Client: The target is a ParA family protein from the Vibrio harveyi group: MAQIILAIMASKGGVGKSALAKMFHKELTRQGYKVNGKDGDTQQHFNAYMSTQPSFDNPDVTIVDTQGAWTSDNESLIHHIKNDNYKIIVPFKPSDEDLKEALLMAQRLKKMEALNNAVFVVNETYRDFDAEAKSFCDRLRERGLTVSKWQFQDLRAIQRGQNTGKAQKQVQRFLHEQGITHARY

The starting minibinder is: DKKSRIRLFFQILSLKNQLQRLKKAAKEQLKEIRENYKEVRKNADPDDPEEREPILKRIKENAKQYIRYFRRKMRKVRKQIKEAKKKLQ

Co-folded model of the target and the binder:
């Protein structure tokens, strides 16, 4: 079976990349996939989480958590994975400042010829359906970007390990939307 | 001599902490895998129950791999604790 590489990237730190990496690893493992994790920052929480998890020789999925802000390490990662089956996941908050950062990320990914493998997803919404968050998603779609129809709620709860059934379902729906998980398991 | 005993004592504490982290991770991960297995089996779709069988096999095989991993890793850590305790005597 062909491996898929999931790289989580953002223009700035503090957007919940490590929490999402943990949630993706936990949910894919729960569904029975063989999942590896790589942390681009040796001091991040994802690396500590992965230290208790097995590593597989023939994984179905490899999750790569990147440094908080965009660096030359992000460019090197893209060059290494471009010939593989990969997706770049770009979380953004529903704010004007974060919209500008998402557009900057899109320009960077376009320059690297990786934008077609990227999906943007709004994060840290206030409620189950957030019309303001949807407006930001629509503004990115009007710019020609691929944006998930799903929203992730409060990543601070995820970071604290307070995984509610809602956060789990949001991750399940996102992974299925992106063709990473089987439609029915 | 005296410094060696102190180093061994802290090594044993570190290994015991590692063992506790592994026990917690094993309990949590295997519980989630078992619960998902039960959920997939229980949520029978009367339209196509045969599609679930490959998913159930995948989950079961993954659980076996996790059981083997945690057993092997904890056995190694327990052996290291035992060896360090012998050196303290």
């Amino acid at each position: 079976m062909a491996q898929i590489i999931l790289a989580i990237m953002a223009s700035k730190g503090g957007v919940g990349k490590s929490a999402l990496a943990k949630m993706f690893h936990k949910e894919l493992t729960r569904q029975g996939y063989k999942v590896n994790g790589k942390d681009g920052d040796t001091q991040q929480h994802f690396n500590a989480y992965m230290s208790t998890q097995p590593s597989f020789d023939n994984p179905d999925v490899t999750i790569v958590d990147t440094q908080g802000a965009w660096t030359s390490d992000n460019e090197s990662l893209i060059h290494h994975i471009k010939n593989d089956n990969y997706k770049i996941i770009v979380p953004f908050k529903p704010s004007d400042e974060d919209l500008k950062e998402a557009l900057l990320m899109a320009q960077r990914l376009k320059k690297m010829e990786a934008l077609n493998n990227a999906v943007f997803v709004v994060n840290e919404t206030y409620r189950d359906f957030d019309a303001e968050a949807k407006s930001f998603c629509d503004r990115l779609r009007e710019r020609g970007l691929t944006v998930s129809k799903w929203q992730f709620q409060d990543l601070r709860a995820i970071q604290r390990g307070q995984n509610t059934g809602k956060a789990q379902k949001q991750v399940q729906r996102f992974l299925h939307e992106q063709g990473i998980t089987h439609a029915r398991y | 001599d005296k410094k060696s005993r102190i180093r061994l004592f802290f090594q044993i504490l570190s290994l015991k902490n590692q063992l506790q982290r592994l026990k917690k991770a094993a309990k949590e991960q295997l519980k989630e895998i078992r619960e998902n297995y039960k959920e997939v089996r229980k949520n029978a779709d009367p339209d196509d129950p045969e599609e679930r069988e490959p998913i159930l096999k995948r989950i079961k095989e993954n659980a076996k791999q996790y059981i083997r991993y945690f057993r092997r890793k904890m056995r190694k850590v327990r052996k290291q604790i035992k060896e360090a305790k012998k050196k303290l005597q």

Consultant: Every structure and binding outcome here is a prediction from modelled complexes, not a measurement.

Client: In the first step, do the binder edits R21N and I59Y weaken or strengthen its grip?

Consultant: They weaken the predicted grip. Neither design settles into a reliable pose, so contacts cannot explain why. The starting design remains our template, the best so far, on which each step builds.

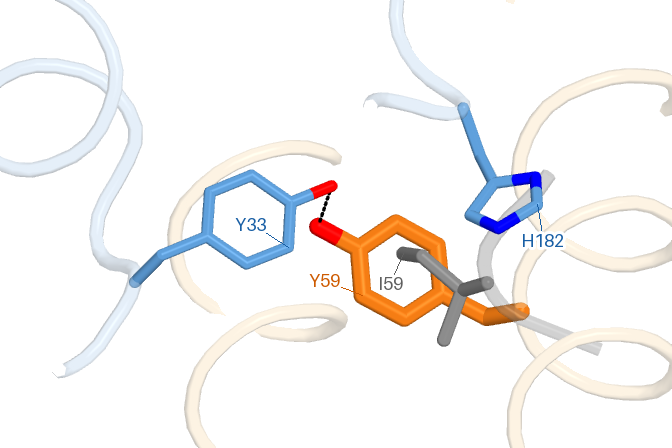
I59Y near target Y33 and H182, with the old binder laid onto the new pose, the old side chain gray, the new one orange and target residues blue. In every panel, a dashed line is a polar contact in that particular model; some don't hold up in repeat predictions, and the text doesn't count them.

Client: How would you characterise the effect of E51H?

Consultant: Unfavourable: predicted binding suffers. The edit removes a negative charge from the binder's second helix, but with placement still uncertain, I cannot tie the loss to a contact.

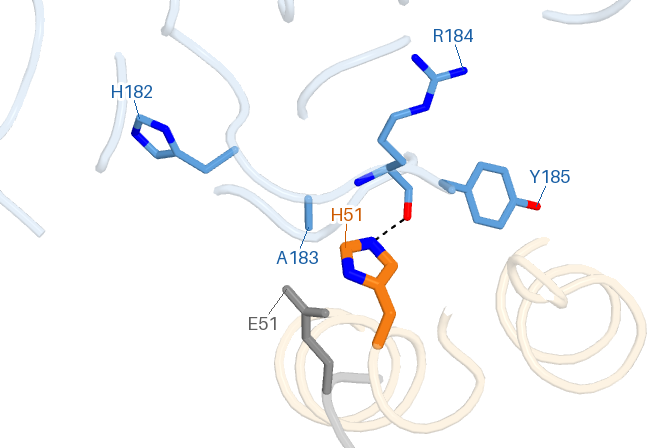
E51H with target H182, A183, R184 and Y185.

Client: Are Y66H and K73R together affinity-enhancing, reducing or neutral?

Consultant: Affinity-reducing, by prediction. Both lie in the second helix, and without a dependable pose or separate variants, neither can be singled out.

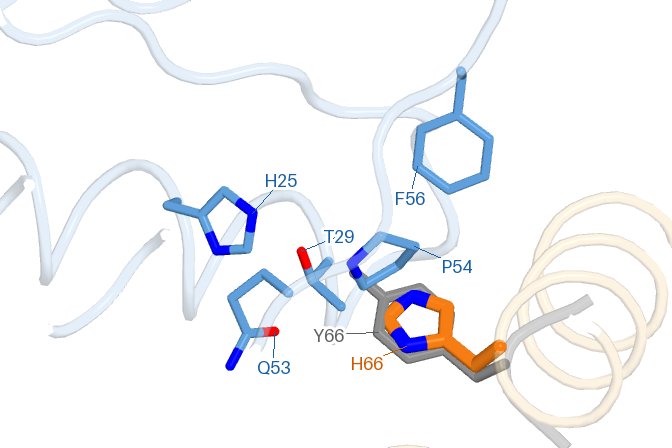
Y66H with target H25, T29, Q53, P54 and F56.

Client: How does E32Y rank against the template?

Consultant: Below it in predicted binding. An aromatic ring replaces an acid in the first helix, but the binder still finds no clear position, leaving the cause open.

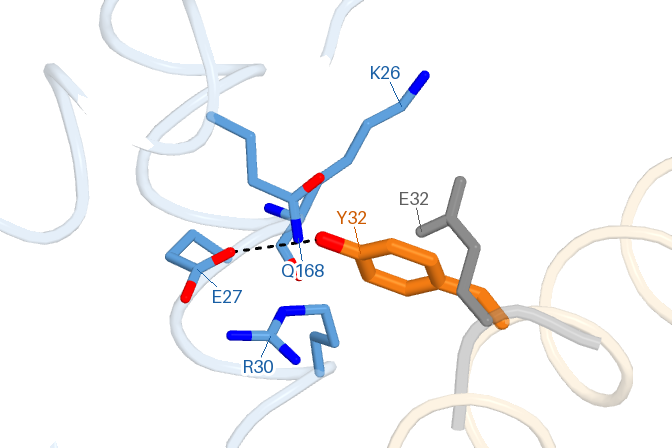
E32Y with target K26, E27, R30 and Q168.

Client: Does I55T cost us anything?

Consultant: No, it gains predicted binding. A credible pose now appears, with T55, in the second helix, resting against Y185 at the target's C-terminus. Threonine is smaller and more polar than isoleucine, which may suit the space beside that tyrosine. I55T enters the template.

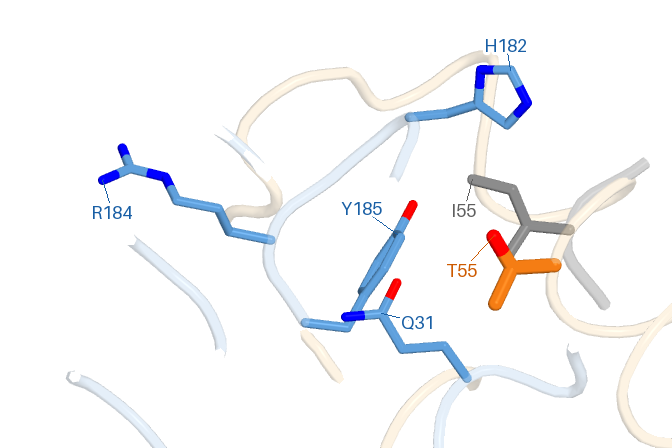
I55T with target Q31, H182, R184 and Y185.

Client: Do E51I and T55M loosen or tighten the grip?

Consultant: They loosen it greatly in the model. In the template, E51 lies against target H182 and A183, and T55 against Y185. With both replaced by hydrophobic residues, the pose becomes unreliable. Either edit could be responsible, and neither is kept.

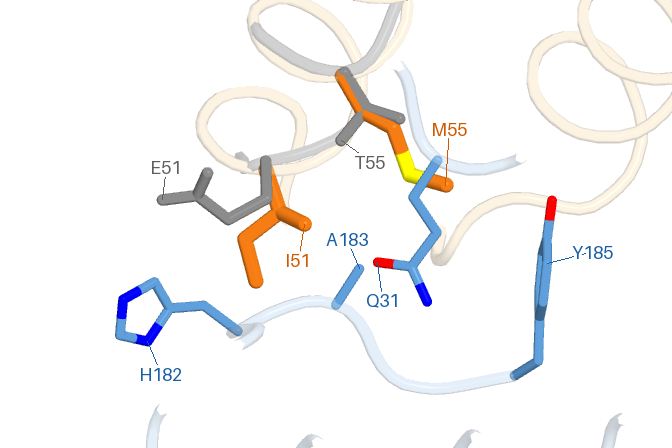
T55M and E51I with target Q31, H182, A183 and Y185.

Client: What is the effect of T55F alone?

Consultant: Very unfavourable: predicted binding falls sharply. The defined pose is lost, and with it the contact with target Y185. Isoleucine, methionine and phenylalanine have all appeared here in poorly placed designs, suggesting that this spot prefers something small and polar.

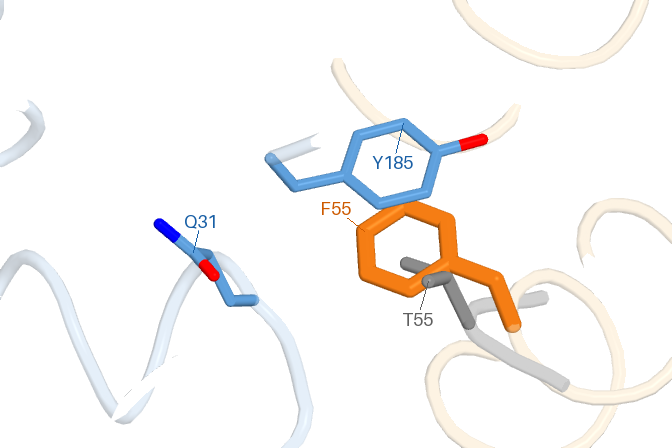
T55F with target Q31 and Y185.

Client: How would you categorise R58L?

Consultant: Strongly affinity-reducing, by prediction. R58, in the second helix, hydrogen-bonds to the target's Q31 backbone and to Y33, while lying against G32 and Y33. Leucine lacks both the reach and the hydrogen-bond donors, which probably explains why no reliable pose survives. R58 stays.

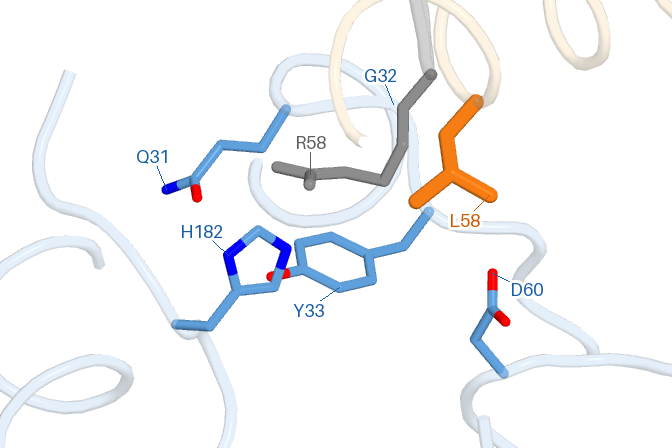
R58L with target Q31, G32, Y33, D60 and H182.

Client: Where does N36L rank?

Consultant: About level with the template in predicted binding. N36, in the first helix, touches target R30, and leucine reaches Q31 as well. Other contacts form, including a hydrogen bond from binder D45 to the target's R184 backbone, but binder N43, D48 and R52 lose theirs with Y185. The changes may cancel out, and the template keeps N36.

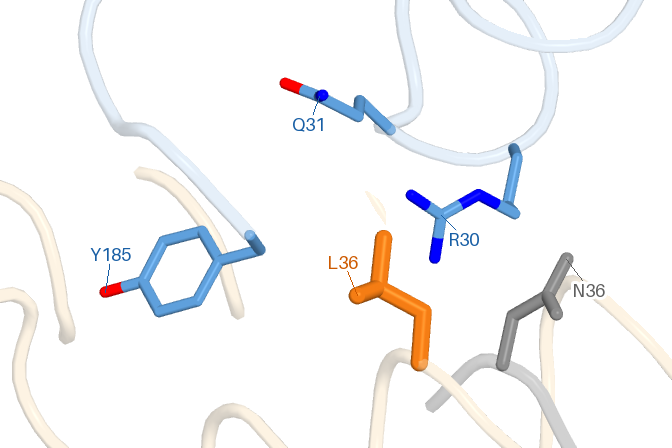
N36L with target R30, Q31 and Y185.

Client: Is there a cost to combining N36D and R58L?

Consultant: Yes, much of the predicted binding is lost. Aspartate might seem a natural partner for target R30, but the pose dissolves, taking the R58 hydrogen bonds with it. R58L alone already does that, so we learn little about N36D beyond its failure to compensate.

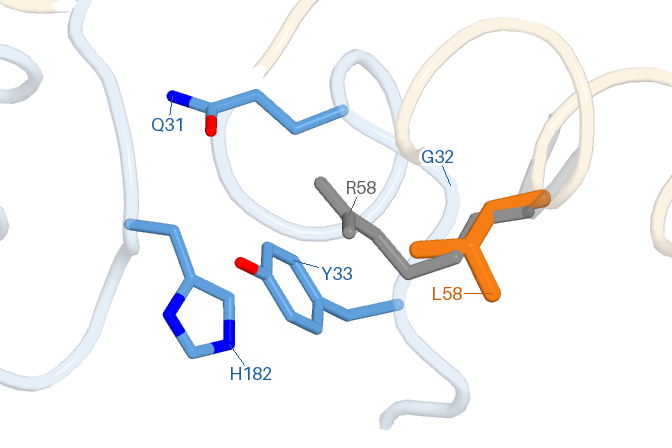
R58L with target Q31, G32, Y33 and H182, the variant laid onto the earlier design's pose.

Client: Does N62L weaken or strengthen the grip?

Consultant: It strengthens the predicted grip. N62, in the second helix, touches only target G32, whereas leucine nestles among T29, G32, K34 and F56. A hydrophobic side chain plausibly suits the phenyl ring and the nonpolar parts of its neighbours. Binder Y66 also moves from target T29 to F56, and binder D48 gains a salt bridge and a backbone hydrogen bond with target R184. N62L is carried forward.

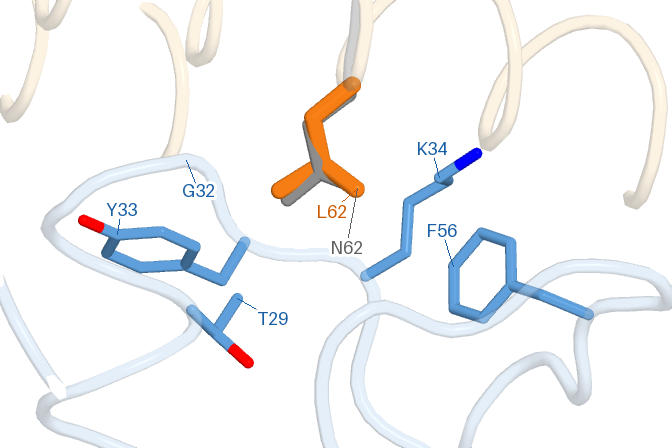
N62L with target T29, G32, Y33, K34 and F56.

Client: How would you describe the effect of Y69F?

Consultant: Favourable: modelled binding improves. Y69, further along that helix, rests on target P54, while phenylalanine spreads across T52, Q53 and P54. Losing the hydroxyl may let the ring sit more snugly. However, the pose also shifts: the first helix gains contacts with target T29 and T52, while some with R184 and Y185 disappear, so the benefit may not be purely local. Y69F joins the template.

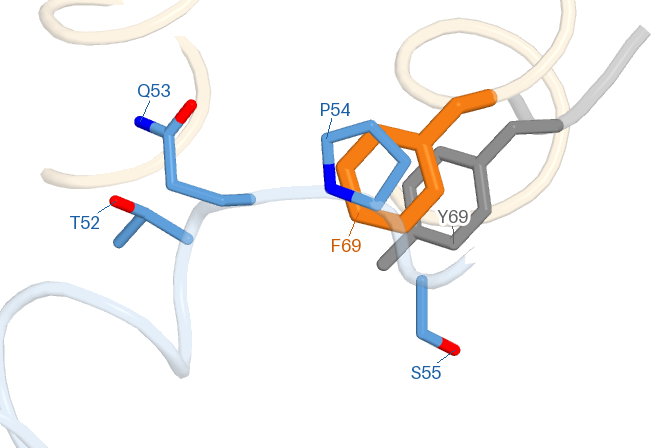
Y69F with target T52, Q53, P54 and S55.

Client: Which category does K2S fall into?

Consultant: Affinity-neutral, as predicted. At the start of the binder's first helix, neither lysine nor serine makes lasting contact with the target. The template is unchanged.

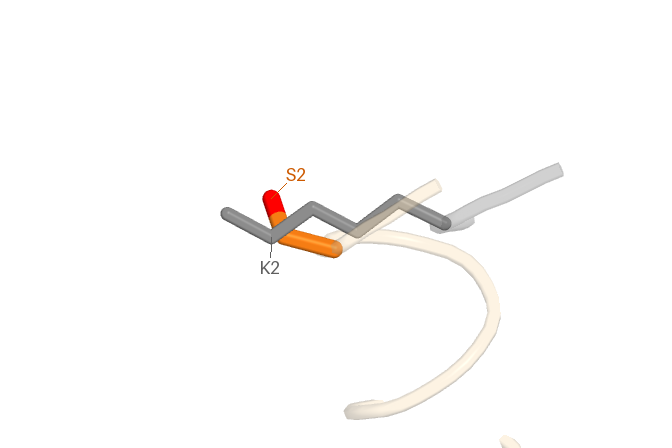
K2S, with no target residue close enough to be drawn.

Client: How does L62E compare with the template?

Consultant: It ranks far below in predicted binding. L62 now sits against target T29, G32, Y33, K34 and F56, and glutamate leaves no trustworthy pose. Despite the nearby lysine, burying a charge here is probably costly. Leucine outperforms both asparagine and glutamate, and stays.

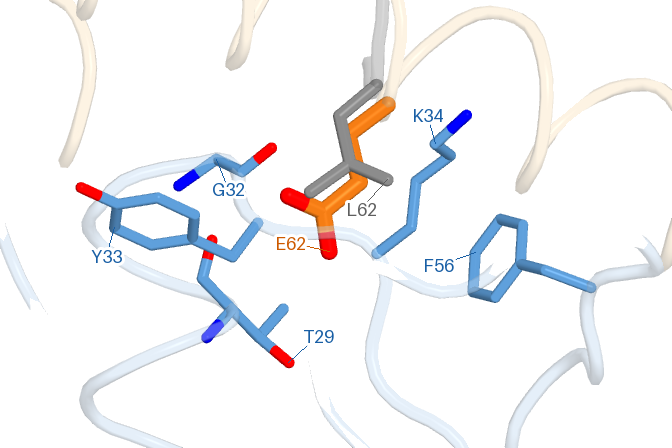
L62E with target T29, G32, Y33, K34 and F56.

Client: Do K2S and V40I together cost any binding?

Consultant: No, they bring a predicted gain. S2 still has no steady contact and makes little difference alone, so V40I is the likely cause. Both valine and isoleucine at this first-helix position touch target Y185, and the extra carbon may improve the fit. In the binder's loop, D45 gains contact with target A183 and a hydrogen bond to the R184 backbone, and D47 forms a salt bridge with R184. The first helix gives up contacts with target T29 and T52. Both edits are kept.

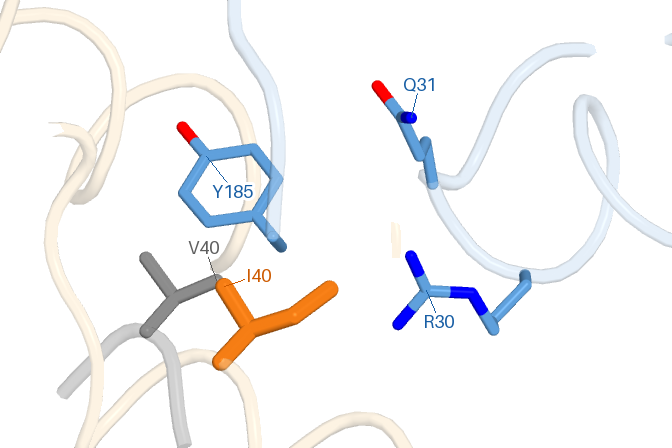
V40I with target R30, Q31 and Y185.

Client: What does K73Q do to the grip?

Consultant: It weakens it in the model. K73, in the second helix, hydrogen-bonds to the backbone of target S51. Glutamine, shorter and uncharged, holds no steady contact, perhaps because it cannot reach. The backbone hydrogen bond from binder R52 to target Y185 also goes. K73 stays.

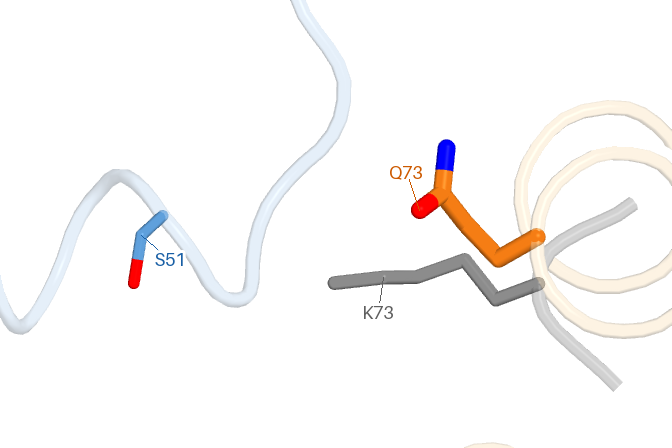
K73Q with target S51.

Client: Which design is best overall?

Consultant: The one carrying K2S, V40I, I55T, N62L and Y69F, which has a confidently modelled interface and far better predicted binding than the start: DSKSRIRLFFQILSLKNQLQRLKKAAKEQLKEIRENYKEIRKNADPDDPEEREPTLKRIKELAKQYIRFFRRKMRKVRKQIKEAKKKLQ

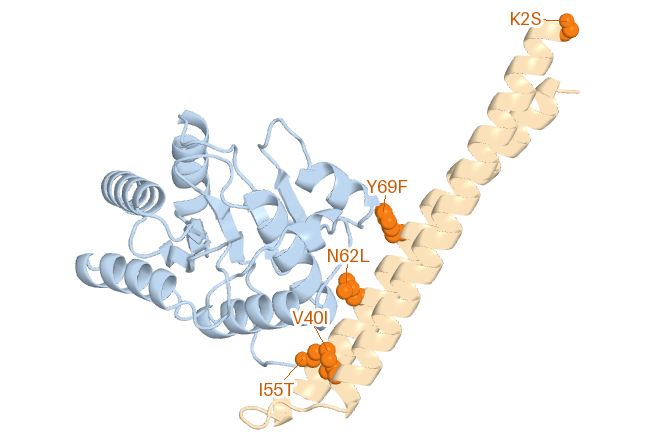
The final complex, with the target pale blue, the binder pale orange and side chains that differ from the start as orange spheres.

Client: What does this target want from a binder?

Consultant: The predictions favour a helix spanning three neighbouring patches. At the target's C-terminus, they favour a small polar residue at binder position 55, where threonine hydrogen-bonds to Y185 in the final model, with isoleucine at 40 against the same tyrosine. Binder E51 lies on target H182 and A183, and the acidic D45 and D47 pair with target R184.

In the middle, around target T29 to K34 and F56, they favour arginine at binder position 58 for hydrogen bonds and leucine at 62 for hydrophobic packing. Along target S51 to P54, they favour phenylalanine at binder position 69 and lysine at 73, with binder Y66 and Q29 hydrogen-bonding to target Q53.

Binder position 2 appears to matter little, and 36 tolerates leucine. The predictions argue against bulky hydrophobic residues at 55, a negative charge at 62, and replacing the long, basic side chains at 58 and 73 with shorter, neutral ones.